The target is the sarcoplasmic calcium-binding protein from Mytilus.

Target sequence: MDYLKKKWALWYRSLDVNHDGSVSFDDVKECQRKFVELNQLTSEKIEQIRADVEKWWTTFILPSKDATVTMEKFLEKLAEEYKSDKGAFVQKMNTCFSTILNVFDTNADREISVEELIISFKAFGQDNEKLIRQNFVLMEPKNETVPLQQVVNAWVQFTTCADETKKDVIRDSFE

Starting minibinder: NPPEKVKTPEEFAALMAEMEPKFQRIAELRREGIEENKEEIDDLIDELLDMMQRLDAQQQNEIFKTLFNEYYNAGAAGQ

Predicted structure:
């Protein structure tokens, strides 16, 4: 459990997009702003993307738009879900990361470039471009992309695999 | 070291046939009582996750869309 909690804490730090020590709707707004800016989105797509990002946050991260989630509460909730029904937790993590990565796949081609991956981390307050490029190579891209589901699988392994001896590309993309 | 990947459709089909009884057993155990059977359910999930590491991205997606959806269910769906 300690290894999983260390990985979940890295995820929490990315969810604290504005780095104020807690996770709230302010982080949703900052995530939306960064994603729109970094992708140079046009007005046709902005409102749908903002709505999709907000829905992801309120479905998987925040219990309500008024909620504040501390690191301790975040870790406690994930640990409870993992312990009570591990298979349901695995399925939830697959849905969670599939949902947000489909939003980030703005050209909808079901492939993720290293640039899209870097933007996704930056939208969540993580500017680790060099590490992300190094770890993207380890995903063995073809035509400079990887299948979207391969990135989802990496996040599912990150959130669900308790074996610290196994390689974890997402873990290694955090400083 | 990662386990060897399946290489052919026949090998994938064989692994799915090995996985399916484990999902069926999980479904039985959950119906009998999730809390009472938690250890056996978790062990089966761990076995399935290890088996999934032999699959590529497309194959893992198929497992989530078929076997997890069919046997593990919308009960997790409170969402």
């Amino acid at each position: 459990m300690d290894y999983l909690k260390k990985k979940w804490a890295l995820w929490y730090r990315s969810l604290d997009v504005n780095h104020d020590g807690s996770v709230s709707f302010d982080d949703v707004k900052e995530c939306q702003r960064k994603f729109v800016e970094l992708n140079q989105l046009t007005s046709e797509k902005i409102e749908q993307i903002r709505a999709d990002v907000e829905k992801w946050w309120t479905t998987f991260i925040l219990p309500s738009k008024d909620a504040t989630v501390t690191m301790e509460k975040f870790l406690e909730k994930l640990a409870e879900e993992y312990k009570s029904d591990k298979g349901a937790f695995v399925q939830k993590m697959n849905t969670c990361f599939s949902t947000i990565l489909n939003v980030f796949d703005t050209n909808a081609d079901r492939e993720i470039s290293v640039e899209e991956l870097i933007i996704s981390f930056k939208a969540f307050g993580q500017d680790n471009e060099k590490l992300i490029r190094q770890n993207f190579v380890l995903m063995e891209p073809k035509n400079e992309t990887v299948p979207l589901q391969q990135v989802v699988n990496a996040w599912v392994q990150f959130t669900t695999c308790a074996d610290e001896t196994k390689k974890d590309v997402i873990r290694d993309s955090f400083e | 070291n990662p386990p060897e990947k399946v290489k052919t459709p026949e090998e994938f089909a064989a692994l799915m046939a090995e996985m399916e009884p484990k999902f069926q057993r999980i479904a039985e155990l959950r119906r009998e009582g999730i809390e009472e059977n938690k250890e056996e359910i978790d062990d089966l999930i761990d076995e399935l996750l290890d088996m999934m590491q032999r699959l590529d991205a497309q194959q893992q997606n198929e497992i989530f869309k078929t076997l997890f959806n069919e046997y593990y269910n919308a009960g997790a769906a409170g969402q």

All structures and outcomes here are computed, with binding predicted from a model's scoring of the interface rather than measured.

The first mutant was I45R, in the binder's second helix, where the isoleucine lay against target K86 and G87. It ranked far lower than the starting design, and the model could not place it on the target with confidence. A long, positively charged side chain probably suited neither the close approach to G87 nor the neighboring lysine.

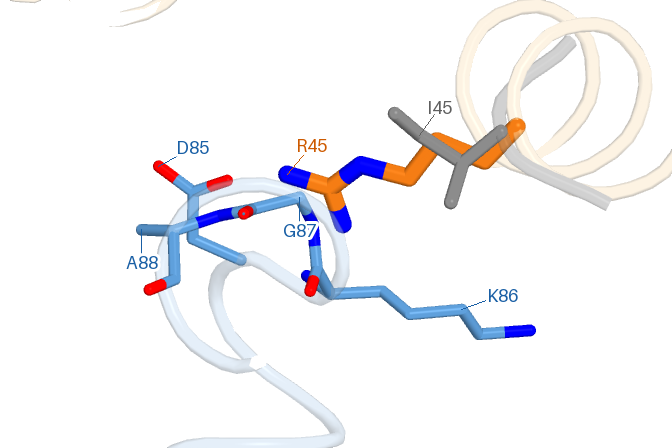
I45R overlaid on the earlier pose near target D85 to A88, with the old side chain gray, the new one orange and target residues blue. In every panel, a dashed line is a polar contact in that particular model; the text goes by what most predictions agree on, which may be fewer bonds.

D42Y replaced a binder aspartate one turn earlier that also rested on target K86. The result was a large predicted loss, with no reliable docking. The tyrosine may have been too bulky, or the negative charge beside the lysine may have been missed.

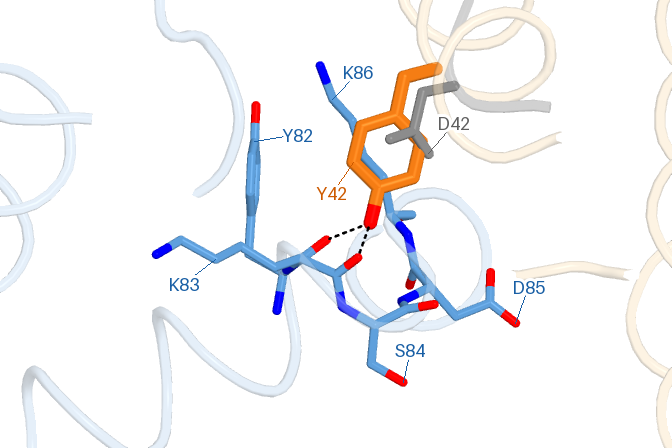
D42Y beside target residues Y82 through K86.

D42H/I45Y/F64Y changed both of those positions along with F64, in the binder's third helix, which contacted target V90 and N94. This mutant was far inferior by the score and had no dependable pose. Larger rings at 42 and 45 could have crowded K86, but their effects could not be separated from that of the added hydroxyl at 64.

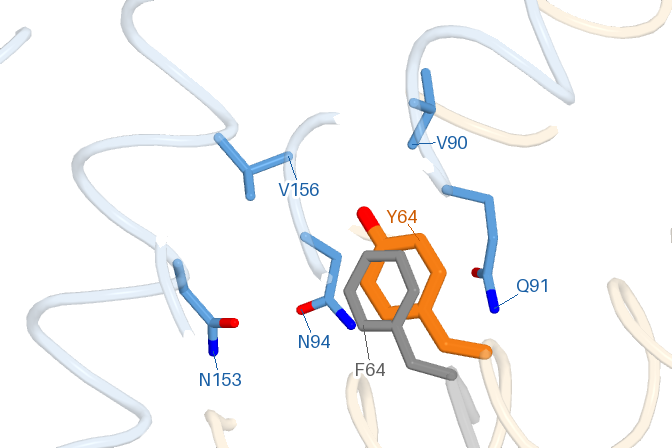
F64Y with target V90, Q91, N94, N153 and V156.

D46S/N61Y altered an aspartate that formed a salt bridge with target K86 and a third-helix asparagine that touched target Q149. It ranked higher and became the running best. S46 hydrogen-bonded to K86, Y61 stayed against Q149, and binder A57 picked up target P147. The ring plausibly offered Q149 a broader surface while serine kept a polar link to the lysine, though either replacement could have supplied the gain.

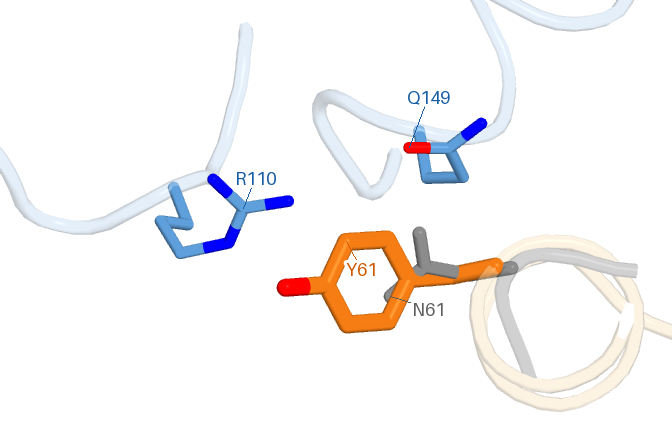
N61Y next to target R110 and Q149.

I45N/F64W returned to the isoleucine on target K86 and G87 and the phenylalanine on V90 and N94. A steep predicted loss followed, and the binder's placement became uncertain. Asparagine gave up nonpolar surface and tryptophan demanded more room, and either might have disturbed the fit.

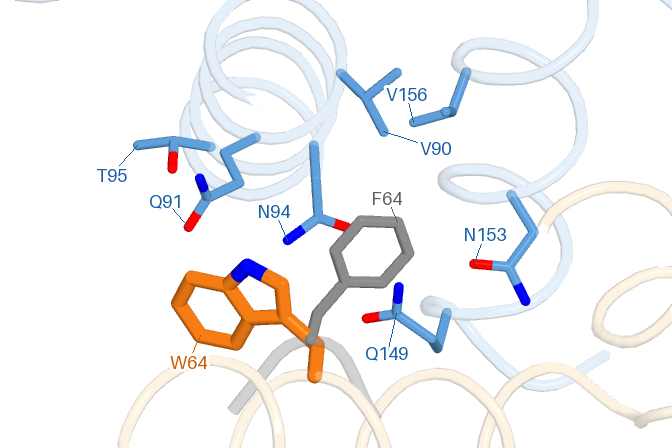
F64W superimposed on the earlier pose, near target V90, N94, N153 and V156.

D50K/F64L reversed the charge of a second-helix aspartate paired with target K166 and swapped the ring at 64 for a smaller side chain. By the score it was much inferior to the running best, with no trustworthy complex. Lysine facing lysine was a likely source of repulsion, although leucine might also have covered V90 and N94 less well.

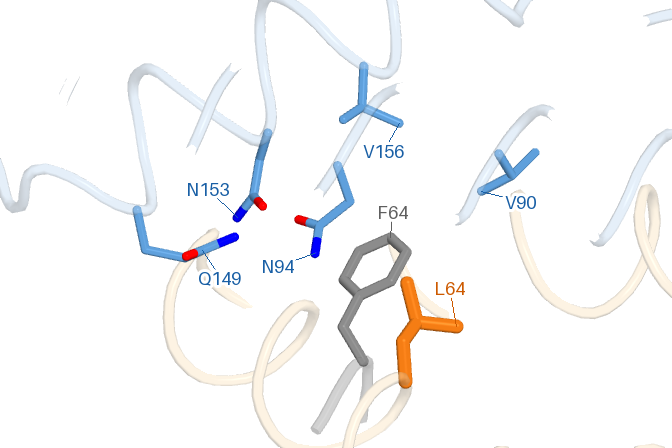
F64L on the earlier pose, with target V90, N94, Q149, N153 and V156.

Y72P/N73Y lay near the end of the binder's third helix. Y72 had hydrogen-bonded to target D85 and the G87 backbone while also contacting A88 and Q91, and N73 had hydrogen-bonded to Q91. The mutant ranked far lower and could not be docked convincingly. Proline could make none of the tyrosine's side-chain bonds and tends to break helices, so it was a plausible cause, though N73Y was not tested alone.

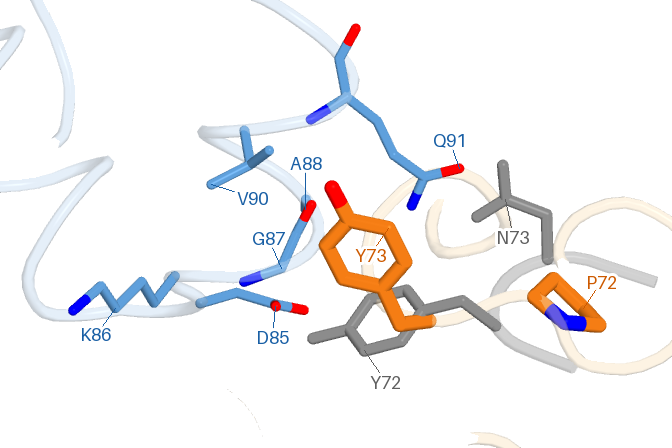
Y72P and N73Y overlaid on the earlier pose, near target D85 to A88, V90 and Q91.

I45T put a smaller, partly polar residue in place of the isoleucine against target K86 and G87. The predicted loss was large, and no clear binding mode emerged. Threonine kept isoleucine's branching, so that feature was evidently not enough. Together with the arginine result, this suggested a need for nonpolar bulk of about isoleucine's size.

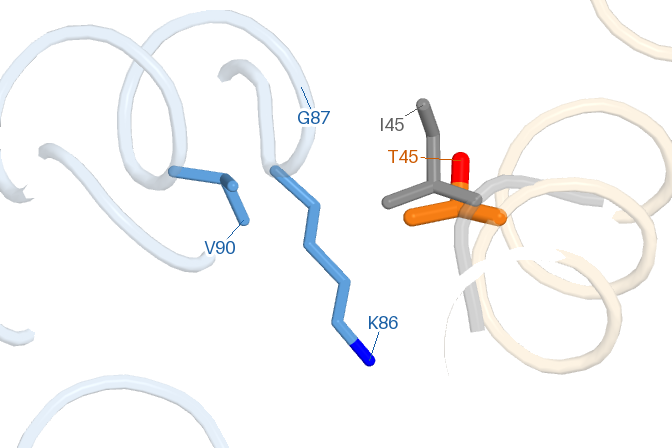
I45T on the earlier pose, facing target K86, G87 and V90.

D50G/Q53P/Q60M replaced the salt-bridge partner of target K166, a glutamine that only grazed Q157, and a glutamine hydrogen-bonded to N153. It ranked well below the running best, without a credible pose. Besides removing polar partners, it put glycine and proline close together in the second helix, which may have destabilized the helix itself.

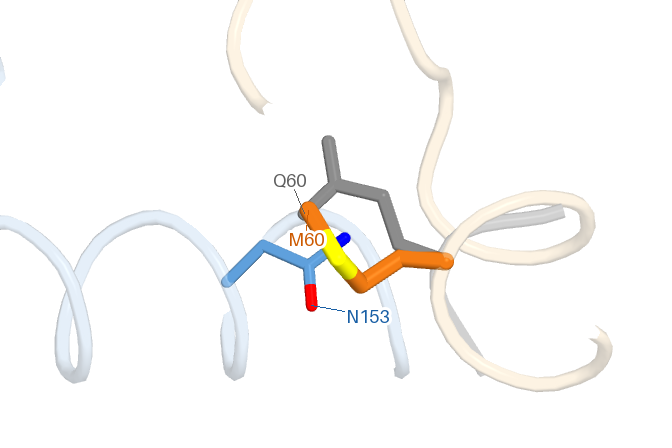
Q60M set onto the earlier pose beside target N153.

L49M/A57K changed a second-helix leucine on target V90 and a loop alanine nestled against P147, Q149 and Q150. The mutant proved far inferior by the score, and the model found no firm placement. Lysine may have been too long for the alanine's site, but a contribution from methionine could not be excluded.

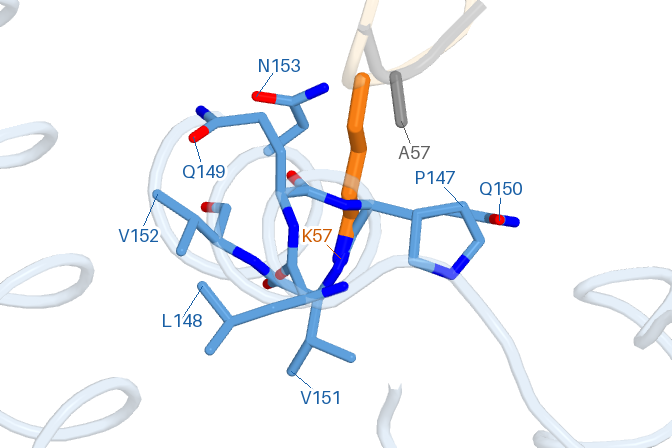
A57K overlaid on the earlier pose along target P147 to N153.

K65W replaced a third-helix lysine that had no consistent contact with the target. It brought a large predicted gain and became the running best. The tryptophan lay against target V90, N94 and V156 and hydrogen-bonded to N153. An indole offers a broad nonpolar face and an NH donor, which probably suited this patch of valines and asparagines.

The surrounding contacts shifted too. Binder M52 reached N153, Y61 reached R110 and F68 reached G87, while F64 left V90, A57 left Q149 and Q60 lost its packing against N153.

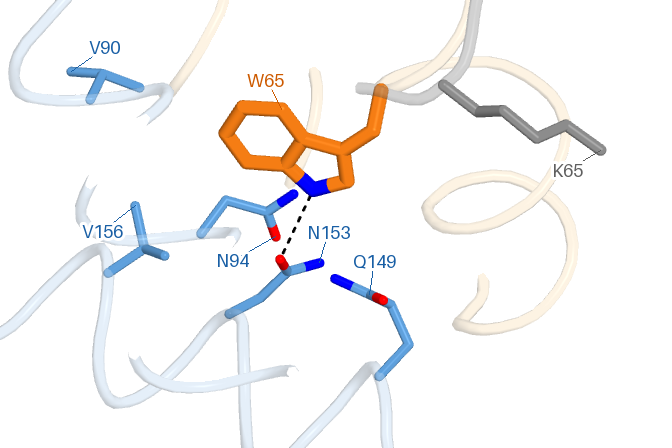
K65W among target V90, N94, Q149, N153 and V156.

F68L/Y72R/N73S altered the phenylalanine covering target G87, V90 and Q91, the tyrosine bonded to D85 and G87, and the asparagine bonded to Q91. It ranked far lower, and its position on the target was unresolved. Arginine could in principle have paired with D85, but that possibility did not rescue the mutant, perhaps because this stretch needed flat aromatic surfaces.

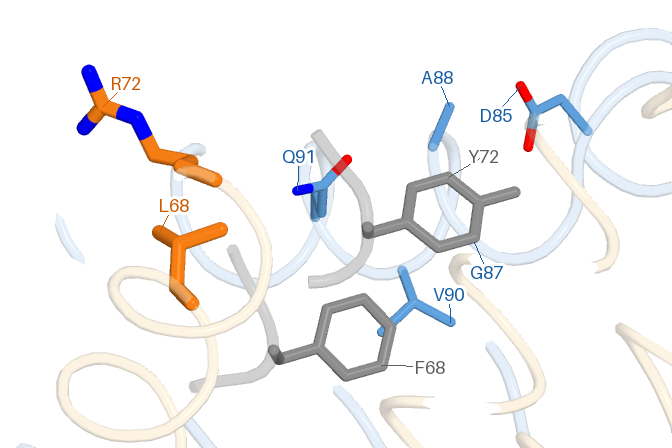
Y72R and F68L on the earlier pose, with target D85, G87, A88, V90 and Q91.

S46E/Y61H/W65I changed the serine bonded to target K86, the tyrosine on R110 and Q149, and the tryptophan spanning V90, N94, N153 and V156. The outcome was a heavy predicted loss, although the binder still docked. E46 only brushed K86, H61 hydrogen-bonded to Q149 but no longer reached R110, and I65 made no lasting contact. Several neighbors reverted to their contacts from before K65W. Losing the indole was probably the main cost, given how much it had added alone.

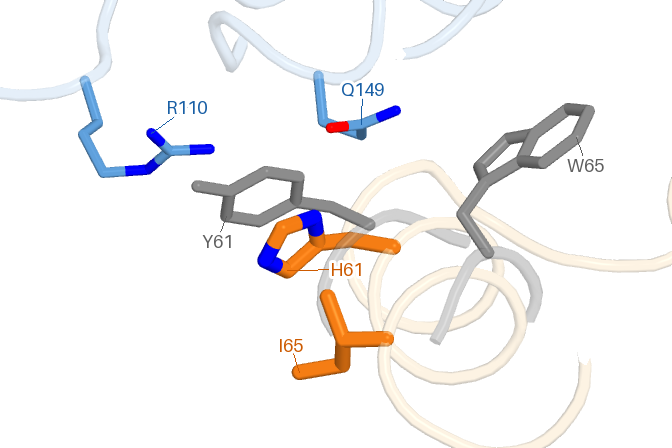
W65I and Y61H near target R110 and Q149, with the old binder laid onto the new pose.

D42S/F68A/Y72L replaced the aspartate on target K86 and both aromatic residues over the D85 to Q91 stretch. It was markedly inferior by the score and yielded no dependable complex. Alanine would have left much of V90 and Q91 uncovered, and leucine could not reproduce the tyrosine's hydrogen bonds, though no single replacement could be blamed.

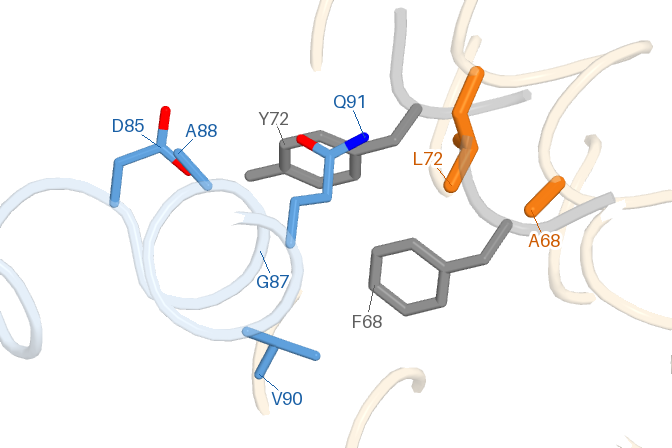
Y72L and F68A superimposed on the earlier pose, near target D85, G87, A88, V90 and Q91.

M52T/A57T/I63T changed a second-helix methionine resting on target N153, the loop alanine against P147 and Q150, and a third-helix isoleucine with no regular target contact. This mutant ranked higher and took over as the running best. T52 hydrogen-bonded to N153, T57 only skimmed P147, and T63 stayed clear of the target.

Elsewhere, binder K5 met E140, L49 met V156 and D50 bonded to Q157. Binder K38 lost S84, Y61 lost R110, and Q60 lost its bond to N153. A short hydroxyl-bearing side chain may have suited N153 better than methionine, but no replacement was isolated.

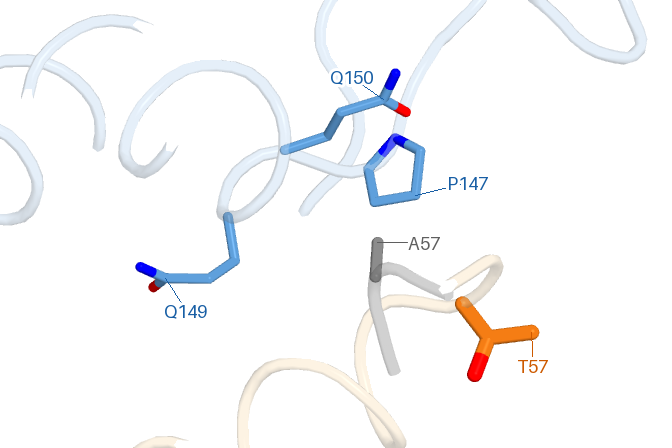
A57T beside target P147, Q149 and Q150.

L49E introduced a charge where the binder's leucine touched target V90 and V156. The ranking was essentially unchanged, so leucine was retained. E49 hydrogen-bonded to target T160, while the D50 bond to Q157, the T52 bond to N153 and the F68 contact with V90 disappeared. The new polar contact may have offset those losses.

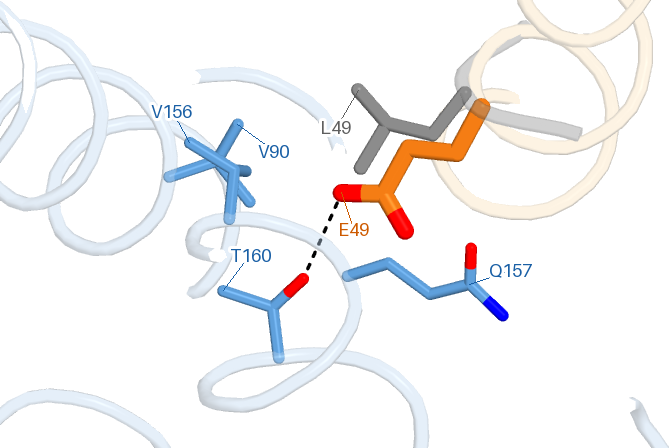
L49E with target V90, V156, Q157 and T160.

T52S removed a methyl group from the binder threonine bonded to target N153. It came out about level by the score and was not carried forward. Serine kept that hydrogen bond, although D50 lost its bond to Q157. The methyl therefore appeared dispensable.

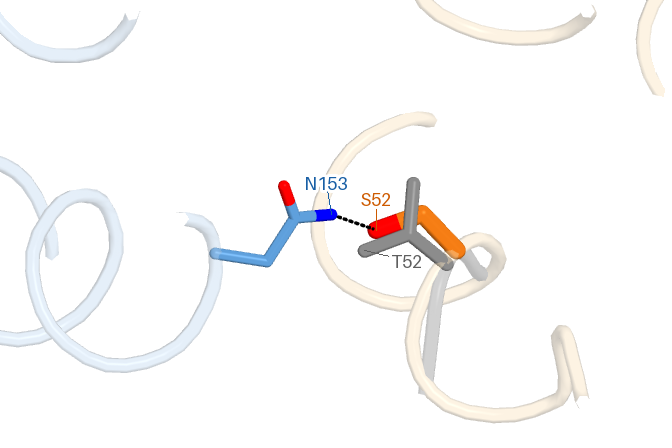
T52S next to target N153.

K5S/E39K replaced a loop lysine near the binder's N-terminus that touched target E140, and a second-helix glutamate with no stable target contact. There was no appreciable predicted gain or loss, and the running best stood. S5 made only glancing contact with E140, K39 remained off the interface, and D50 added packing against K166. Both positions seemed peripheral.

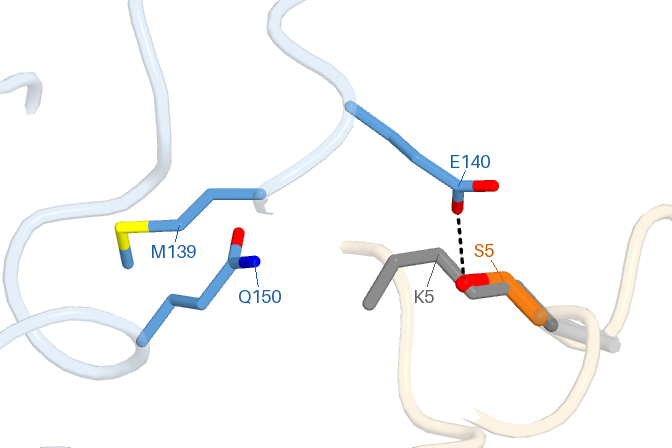
K5S near target M139, E140 and Q150.

The best design overall was D46S/M52T/A57T/N61Y/I63T/K65W, which ranked far higher than the start and had a confidently modelled interface.

Final sequence: NPPEKVKTPEEFAALMAEMEPKFQRIAELRREGIEENKEEIDDLISELLDMTQRLDTQQQYETFWTLFNEYYNAGAAGQ

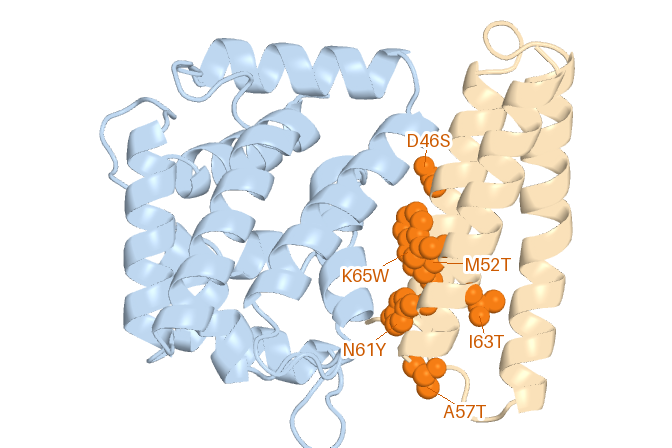
The final complex, with the target pale blue, the binder pale orange and the side chains that differ from the start as orange spheres.

For this target, the predictions favored, above all, a tryptophan at binder position 65, covering target V90 and N94 and bonding to N153. They also favored isoleucine at 45 against K86, and aspartate over tyrosine at 42. Evidence from combined replacements supported keeping F64, F68 on V90 and Q91, Y72 bonded to D85 and G87, N73 bonded to Q91, and an acidic residue at 50 opposite K166.

The higher-ranked designs also carried serine at 46, tyrosine at 61 against Q149, and a small hydroxyl side chain at 52 for N153, though their separate contributions were unresolved. Positions 5 and 39 looked permissive, and 49 accepted glutamate as well as leucine. The predictions argued against charged or polar residues at 45, a bulky ring at 42 and removal of the third helix's aromatic side chains, and less directly against lysine at 50 or 57 and proline within the contacting helices.